Q: What surface of the target does the binder cover?

A: A long, largely hydrophobic helical face of ESAT-6, a type VII secretion system protein from Actinokineospora. It is lined with leucines and alanines, with polar and charged residues along its edges. All structures and binding effects discussed here are computed, and none has been measured.

Q: The target sequence is: MSIQDQAQQLAGLADRLPTGGIQQLNNELQQIGQQVSSLLGQTQSANAVHSILSQAQNVANDLGQLLEQARTEITNAAHHHLSAG

The starting design, a three-helix minibinder of 85 residues, is: MSIEELRRFVKRMIREMEERIKDKPPDERVELTLEVIKEVLGVLFEVFGGDEEVRKQLLEIFEVVEEIKELLEKMEEESEEEEES

Here is the predicted structure of the unmutated complex.
Amino acid sequence: MSIQDQAQQLAGLADRLPTGGIQQLNNELQQIGQQVSSLLGQTQSANAVHSILSQAQNVANDLGQLLEQARTEITNAAHHHLSAG
Amino acid sequence: MSIEELRRFVKRMIREMEERIKDKPPDERVELTLEVIKEVLGVLFEVFGGDEEVRKQLLEIFEVVEEIKELLEKMEEESEEEEES
């Protein structure tokens, strides 16, 4: 596999990092929250789970920012390998 | 460690990563970014890996991360072999 093929494969993998997947993850976390409210109502246990879910969504947002940075860094690395040749 | 403590830890790691990658070669910047991504995935997986849809999303990201790391390792090895030959 040539260095050009490898760099192009690297850029393709960067595009597979799922920025849309973070939105799906947040949607799933929100659905879990709705299921918890449906099962437990407005109890102290439900409030504790909602607090955990809120922090998980914040972590998921941080992950989205990291995935965007990784896409940039991977693209730069692919370009670097092509230029070094 | 609670998820709130881990979220604060993740934000600190992101900030430290951004400072450290400024002077790093492109491949090292990618590796540092992917390491933080894997730690964030671990947090979410520990808390919500029991939910099948969340688990699938997290595993897809992890799989792409591992493929990128493997490709970068191959590209580095092949570059070293060409220079030494």

What happens when the binder takes Glu4 to Asp, Met17 to Ile, Asp27 to Glu and Asp51 to Val?

A: The variant is strongly disfavored by the calculation, which finds no reliable bound arrangement. In the starting design, Met17 rests on target Leu66, Asp27 hydrogen-bonds to target His81, and Asp51 touches target Ile32, while Glu4 has no steady partner. The longer Glu27 might misplace the hydrogen bond, but any of the changes could be responsible. The start remains the working design.

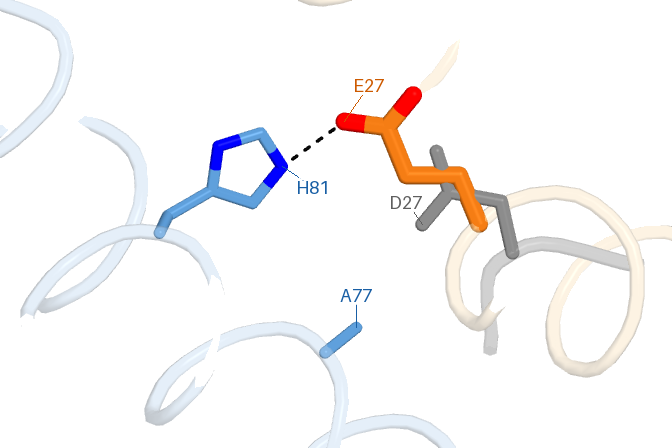
Binder Asp27 to Glu near target Ala77 and His81, with the old side chain gray, the new one orange and target residues blue. Dashes in these pictures mark polar contacts in a single prediction; the text counts only contacts that most of the models share.

Q: What about Glu67 to Asp?

A: It is predicted to be neutral and is not kept. The shorter acid still touches target Leu13 but loses the salt bridge to target Arg16, which suggests that this bridge contributes little.

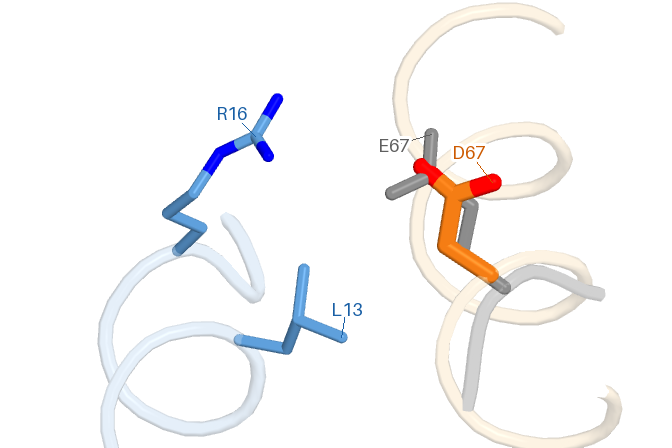
Binder Glu67 to Asp beside target Leu13 and Arg16.

Q: And Asp27 to Gln with Val64 to Ile?

A: The pair is predicted to be deleterious and is dropped. Gln27 removes the charge from the partner of target His81, and Ile64 adds bulk where valine meets target Arg16 and Leu17. The modelled complex is too uncertain to show what either new side chain does.

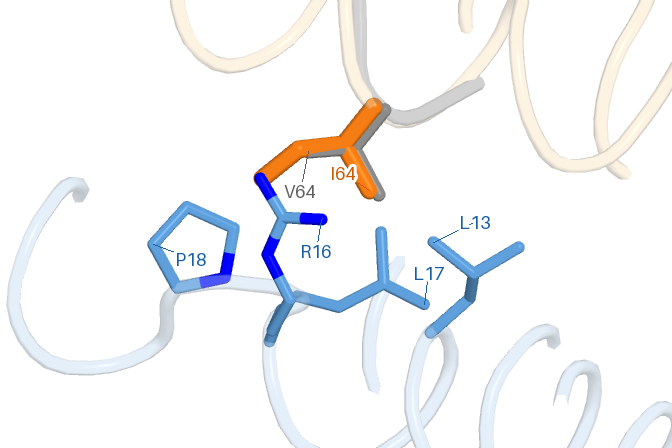
Binder Val64 to Ile near target Leu13, Arg16, Leu17 and Pro18.

Q: How do Arg29 to Leu, Leu44 to Gln and Glu67 to Met fare?

A: The calculation strongly disfavors them and gives no dependable placement, so the working design stands. The changes remove the groups that form salt bridges with target Glu73 and Arg16, and put a polar amide where Leu44 meets target Val59. Burying an amide without hydrogen-bond partners is usually costly, though its share here is unknown.

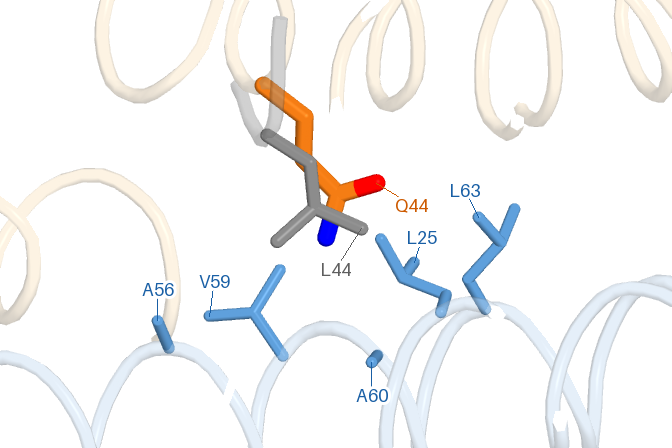
Binder Leu44 to Gln among target Leu25, Ala56, Val59, Ala60 and Leu63.

Q: What of Pro26 to Ser with Glu53 to Asp?

A: This variant is predicted to be strongly deleterious, with no trustworthy binding mode, and is discarded. Pro26 lies against target Ala77 and His80, and serine offers less nonpolar surface and a looser backbone. Asp53 retains the negative charge that Glu53 holds near target Glu28. The two effects cannot be separated.

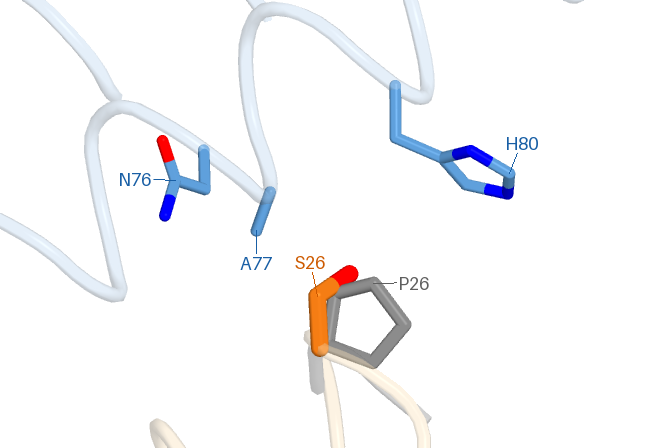
Binder Pro26 to Ser near target Asn76, Ala77 and His80.

Q: Does Lys74 to Gln matter?

A: It is predicted to be neutral, and lysine stays. Both side chains only graze target Gln6, so the position appears peripheral.

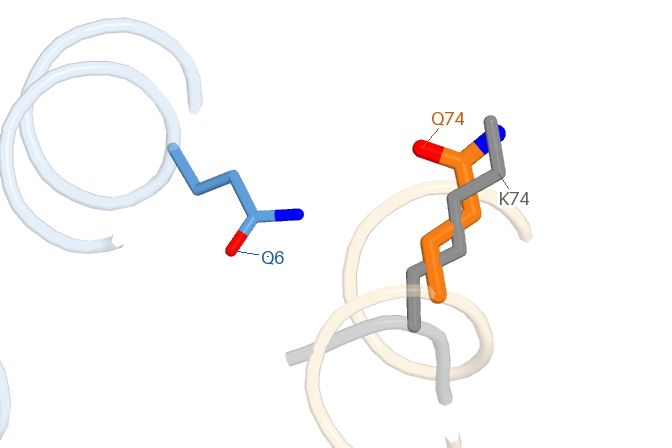
Binder Lys74 to Gln beside target Gln6.

Q: Suppose Arg7 to Lys, Pro26 to Asn, Leu44 to Lys and Glu67 to Arg come together?

A: They are strongly disfavored by the calculation and none is retained. No convincing complex emerges, so only the old contacts offer clues. Arg7 pairs with target Asp62, and Pro26 covers target Ala77. Lys44 would bring a charge against hydrophobic target Val59, and Arg67 would face a like charge in target Arg16. Either is a plausible liability.

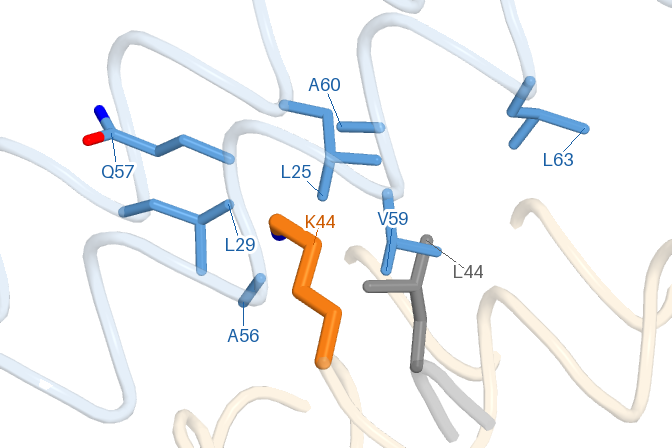
Binder Leu44 to Lys, with the variant laid onto the earlier design's pose, near target Leu25, Ala56, Val59 and Leu63.

Q: What do Val54 to Ile and Val64 to Ile do?

A: They are predicted to be beneficial, and this becomes the working design. Ile54 keeps target Leu25 and also reaches target Glu28, while Ile64 keeps target Arg16 and Leu17. Binder Leu41 gains target Leu63, though binder Asp51 loses target Ile32. Slightly larger hydrophobic side chains may fill the interface better. Since Ile64 is acceptable here, suspicion for the earlier setback shifts toward Gln27.

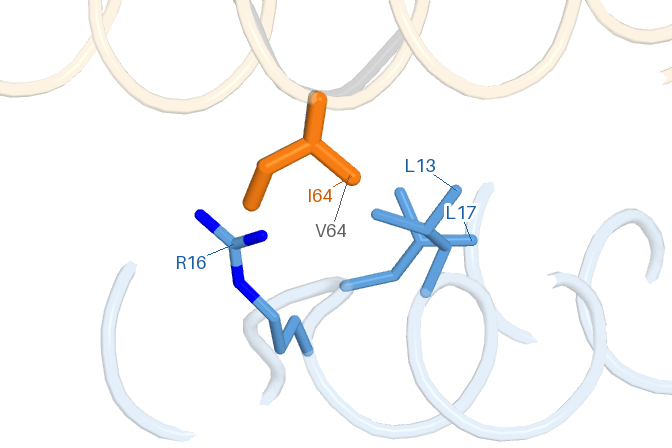
Binder Val64 to Ile against target Leu13, Arg16 and Leu17.

Q: And Ile3 to Ala?

A: The calculation favors it, and it is carried forward. Alanine retains target Ile52 and Gln55 and adds target Ser51. Binder Leu6 now meets target Gln55, and binder Ile37 meets target Leu63. The smaller side chain probably lets the first helix settle closer.

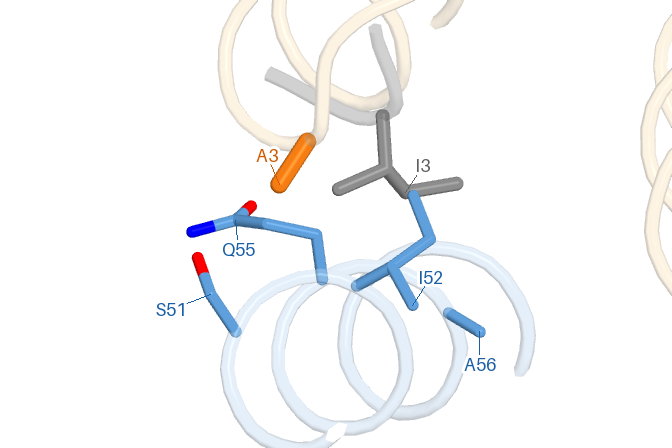
Binder Ile3 to Ala near target Ser51, Ile52, Gln55 and Ala56.

Q: How about Arg7 to His, Phe48 to Trp and Leu71 to Tyr?

A: The set is predicted to be strongly deleterious and is left behind. His7 replaces the salt bridge to target Asp62 with hydrogen bonds to that residue and target Gln55, while binder Lys11 takes up the bridge. Tyr71 adds target Leu13 to its neighbors. Trp48, however, trades target Leu29 and Leu53 for Ile52, and binder Ala3 and Leu6 both lose contacts. The larger ring may fit poorly and displace the first helix, although it is not tested alone.

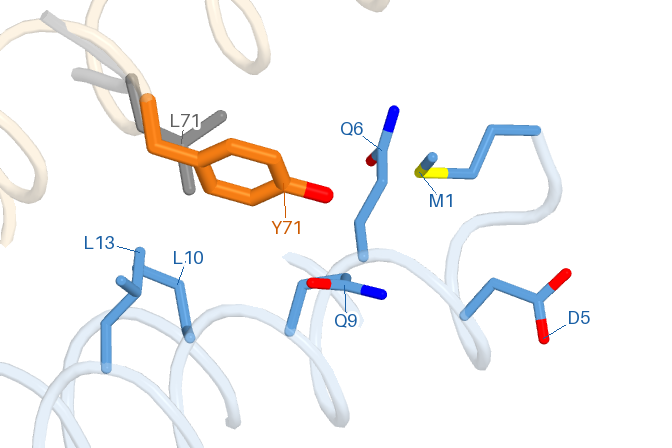
Binder Leu71 to Tyr near target Gln6, Gln9, Leu10 and Leu13.

Q: What comes of Lys11 to Glu, Thr33 to Val, Val36 to Ala and Lys74 to Arg?

A: Together they are favored by the calculation, and all enter the working design. The contacts do not explain why. Val33 still touches target Gln69 and Ala70, Ala36 still touches target Leu66, and neither Glu11 nor Arg74 has a steady partner. Binder Met17 and Ile37 even lose target Leu66 and Leu63, respectively.

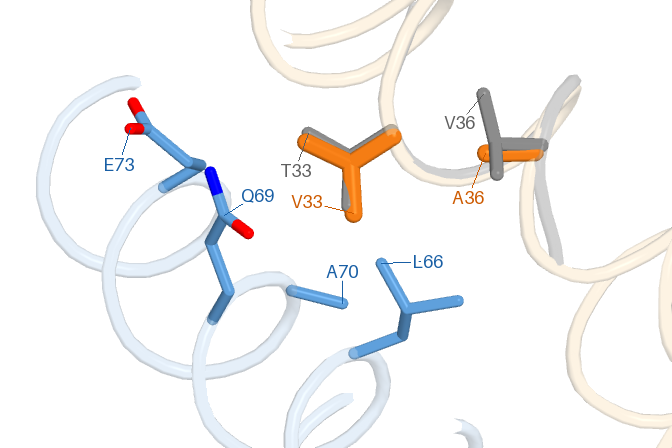
Binder Thr33 to Val and Val36 to Ala near target Leu66, Gln69, Ala70 and Glu73.

Q: And Arg7 to Lys with Val40 to Ile?

A: This pair is predicted to be beneficial and is adopted. Lys7 stays against target Gln55 without the salt bridge to target Asp62. Where Val40 rests on target Leu63, Ile40 only brushes target Val59, Leu63 and Leu66. Binder Ile37 regains target Leu63 and binder Gln57 hydrogen-bonds to target Gln24, but binder Ala3, Ala36 and Leu41 lose contacts. The source of the gain is unclear, though the bridge appears dispensable.

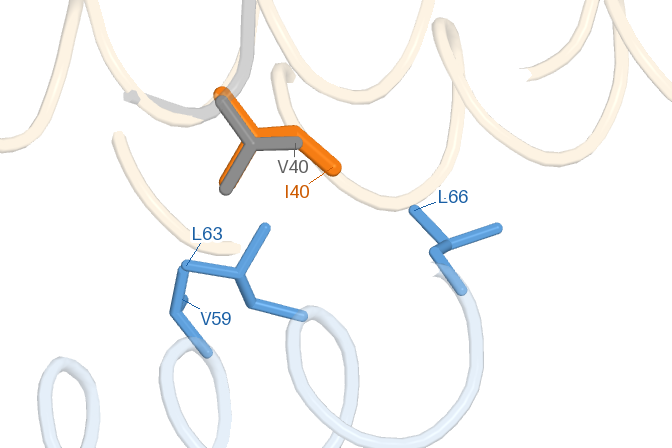
Binder Val40 to Ile near target Val59, Leu63 and Leu66.

Q: What about Ile40 to Met with Glu78 to Leu?

A: The calculation disfavors them, so the working design is unchanged. Met40 presses more fully against target Val59, Leu63 and Leu66 and reaches target Asp62. Leu78 exchanges a hydrogen bond to target Gln6 for contact with target Ile3. Binder Leu6, Ile14 and Gln57 all lose interactions, so crowding by methionine or the missing hydrogen bond may outweigh the added contact.

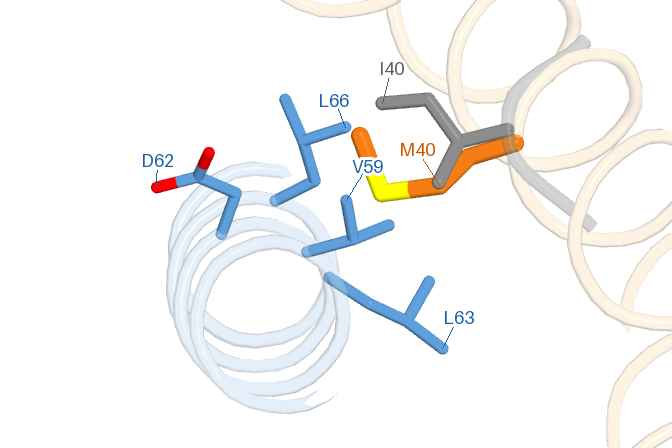
Binder Ile40 to Met near target Val59, Asp62, Leu63 and Leu66.

Q: How do Leu6 to Met, Val33 back to Thr and Gln57 to Phe turn out?

A: They are predicted to be beneficial, giving a new working design. Met6 keeps target Gln55, Ala56 and Val59, and Thr33 keeps target Gln69 and Ala70. Phe57 gives up the hydrogen bond to target Gln24 and lies across target Pro18, Gly21, Ile22 and Leu25. Binder Ile40 and Leu41 engage target Leu63 as Ile37 leaves it. Glycine leaves room for a ring on this nonpolar patch, making Phe57 the likeliest contributor, though it is not isolated.

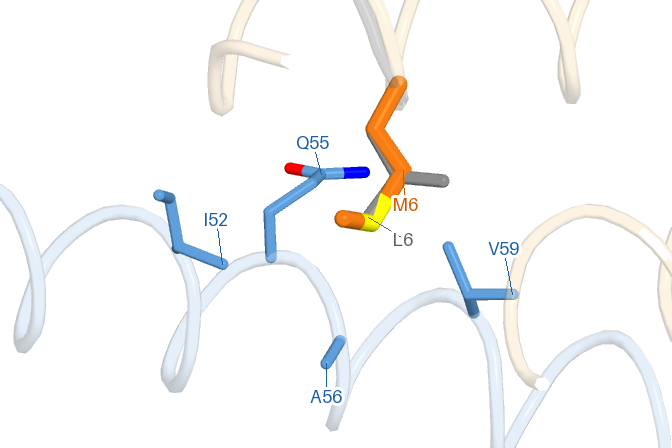
Binder Leu6 to Met near target Ile52, Gln55, Ala56 and Val59.

Q: What happens with Pro26 to His, Ile61 to Ala and Ile68 to Val?

A: The predicted effect is neutral, and they are not taken up. His26 preserves contact with target Ala77 and His80. The smaller Ala61 and Val68 lose target Leu67 and Leu17, respectively, while binder Phe57 gains target Leu63 and binder Ile54 gains target Leu29. Neighbors may be compensating for the lost bulk.

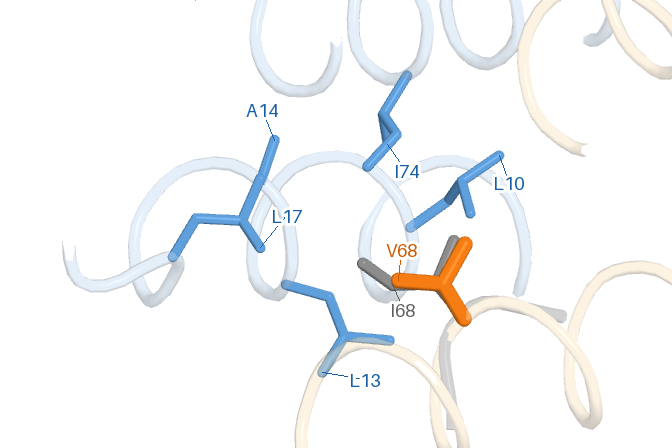
Binder Ile68 to Val near target Leu10, Leu13, Leu17 and Ile74.

Q: And Pro26 to Ile, Leu44 to Met, Leu72 to Ile and Glu76 to Lys?

A: This combination is strongly disfavored by the calculation and set aside. Ile26 shifts from target His80 toward Glu73 and Asn76, and binder Asp27 lies less closely against target His81. Met44 keeps target Val59, Ile72 firms up contact with target Leu10, and Lys76 loses a faint touch on target His81. The first helix also changes its contacts. Disturbance around the two histidines is one possible cause.

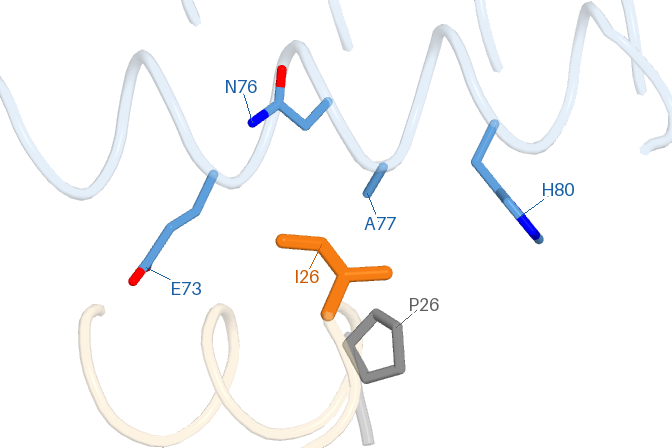
Binder Pro26 to Ile near target Glu73, Asn76, Ala77 and His80.

Q: What of Glu53 to Lys, Leu71 to Ser and Met75 to Ile?

A: They are predicted to be neutral and are not kept. Lys53 touches target Glu28 but forms no salt bridge. Ser71 largely gives up leucine's hold on target Gln6, Gln9 and Leu10, while Ile75 adds target Ala7 and binder Glu78 gains target Ile3. Gains and losses may cancel.

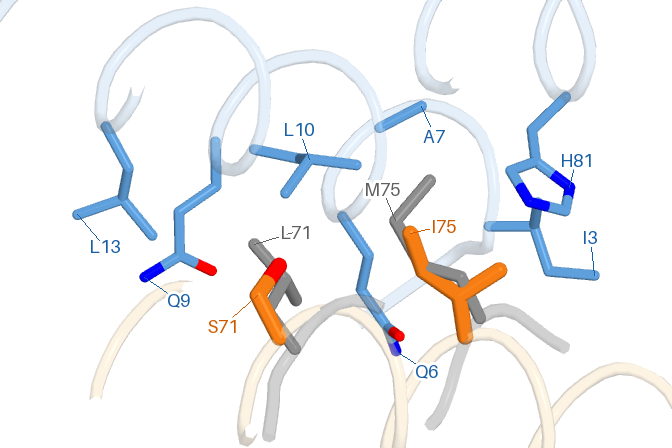
Binder Met75 to Ile and Leu71 to Ser near target Ile3, Gln6, Ala7, Leu10 and His81.

Q: Which design comes out best overall?

A: The working design that introduced Phe57. It is strongly favored over the start, with a confidently predicted interface, and also carries Ala3, Met6, Lys7, Glu11, Ala36, Ile40, Ile54, Ile64 and Arg74.

Its sequence is: MSAEEMKRFVERMIREMEERIKDKPPDERVELTLEAIKEILGVLFEVFGGDEEIRKFLLEIFEIVEEIKELLERMEEESEEEEES

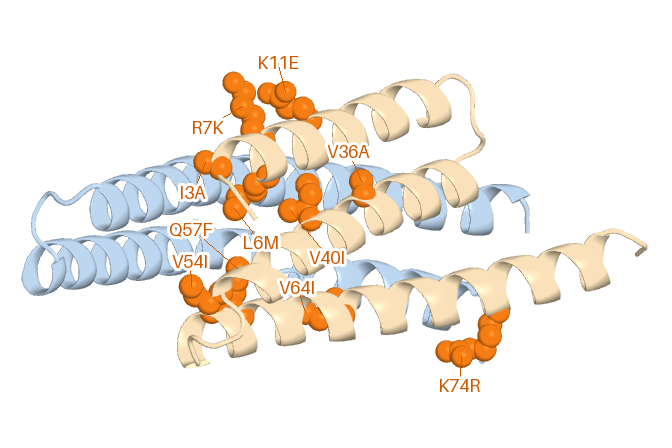
The whole final complex, with the target pale blue, the binder pale orange and side chains that differ from the start as orange spheres.

Q: What does this target want from a binder?

A: The predictions favor a well-fitted hydrophobic center. Binder Ile37, Ile40, Leu41 and Leu44 cover target Val59, Leu63, Leu66 and Leu67, and binder Phe48 meets target Leu29, Leu53 and Ala56. Isoleucines at binder positions 54 and 64 flank an aromatic ring at 57 over target Pro18 to Leu25, with binder Ile68, Leu71 and Met75 extending the cover to target Leu10 and Leu13. A small side chain is favored at binder position 3.

At the edges, the best design retains Pro26 by target His80, Asp27 bonded to target His81, Arg29 paired with target Glu73, and Glu78 bonded to target Gln6. The salt bridges to target Arg16 and Asp62 appear optional.

The predictions argue for caution about replacing binder Leu44, especially with polar or charged residues, altering Asp27, enlarging Phe48, or putting methionine at 40. At 26, only histidine substitutes for proline without a predicted loss. These warnings all come from combined changes, so none is established for a single position.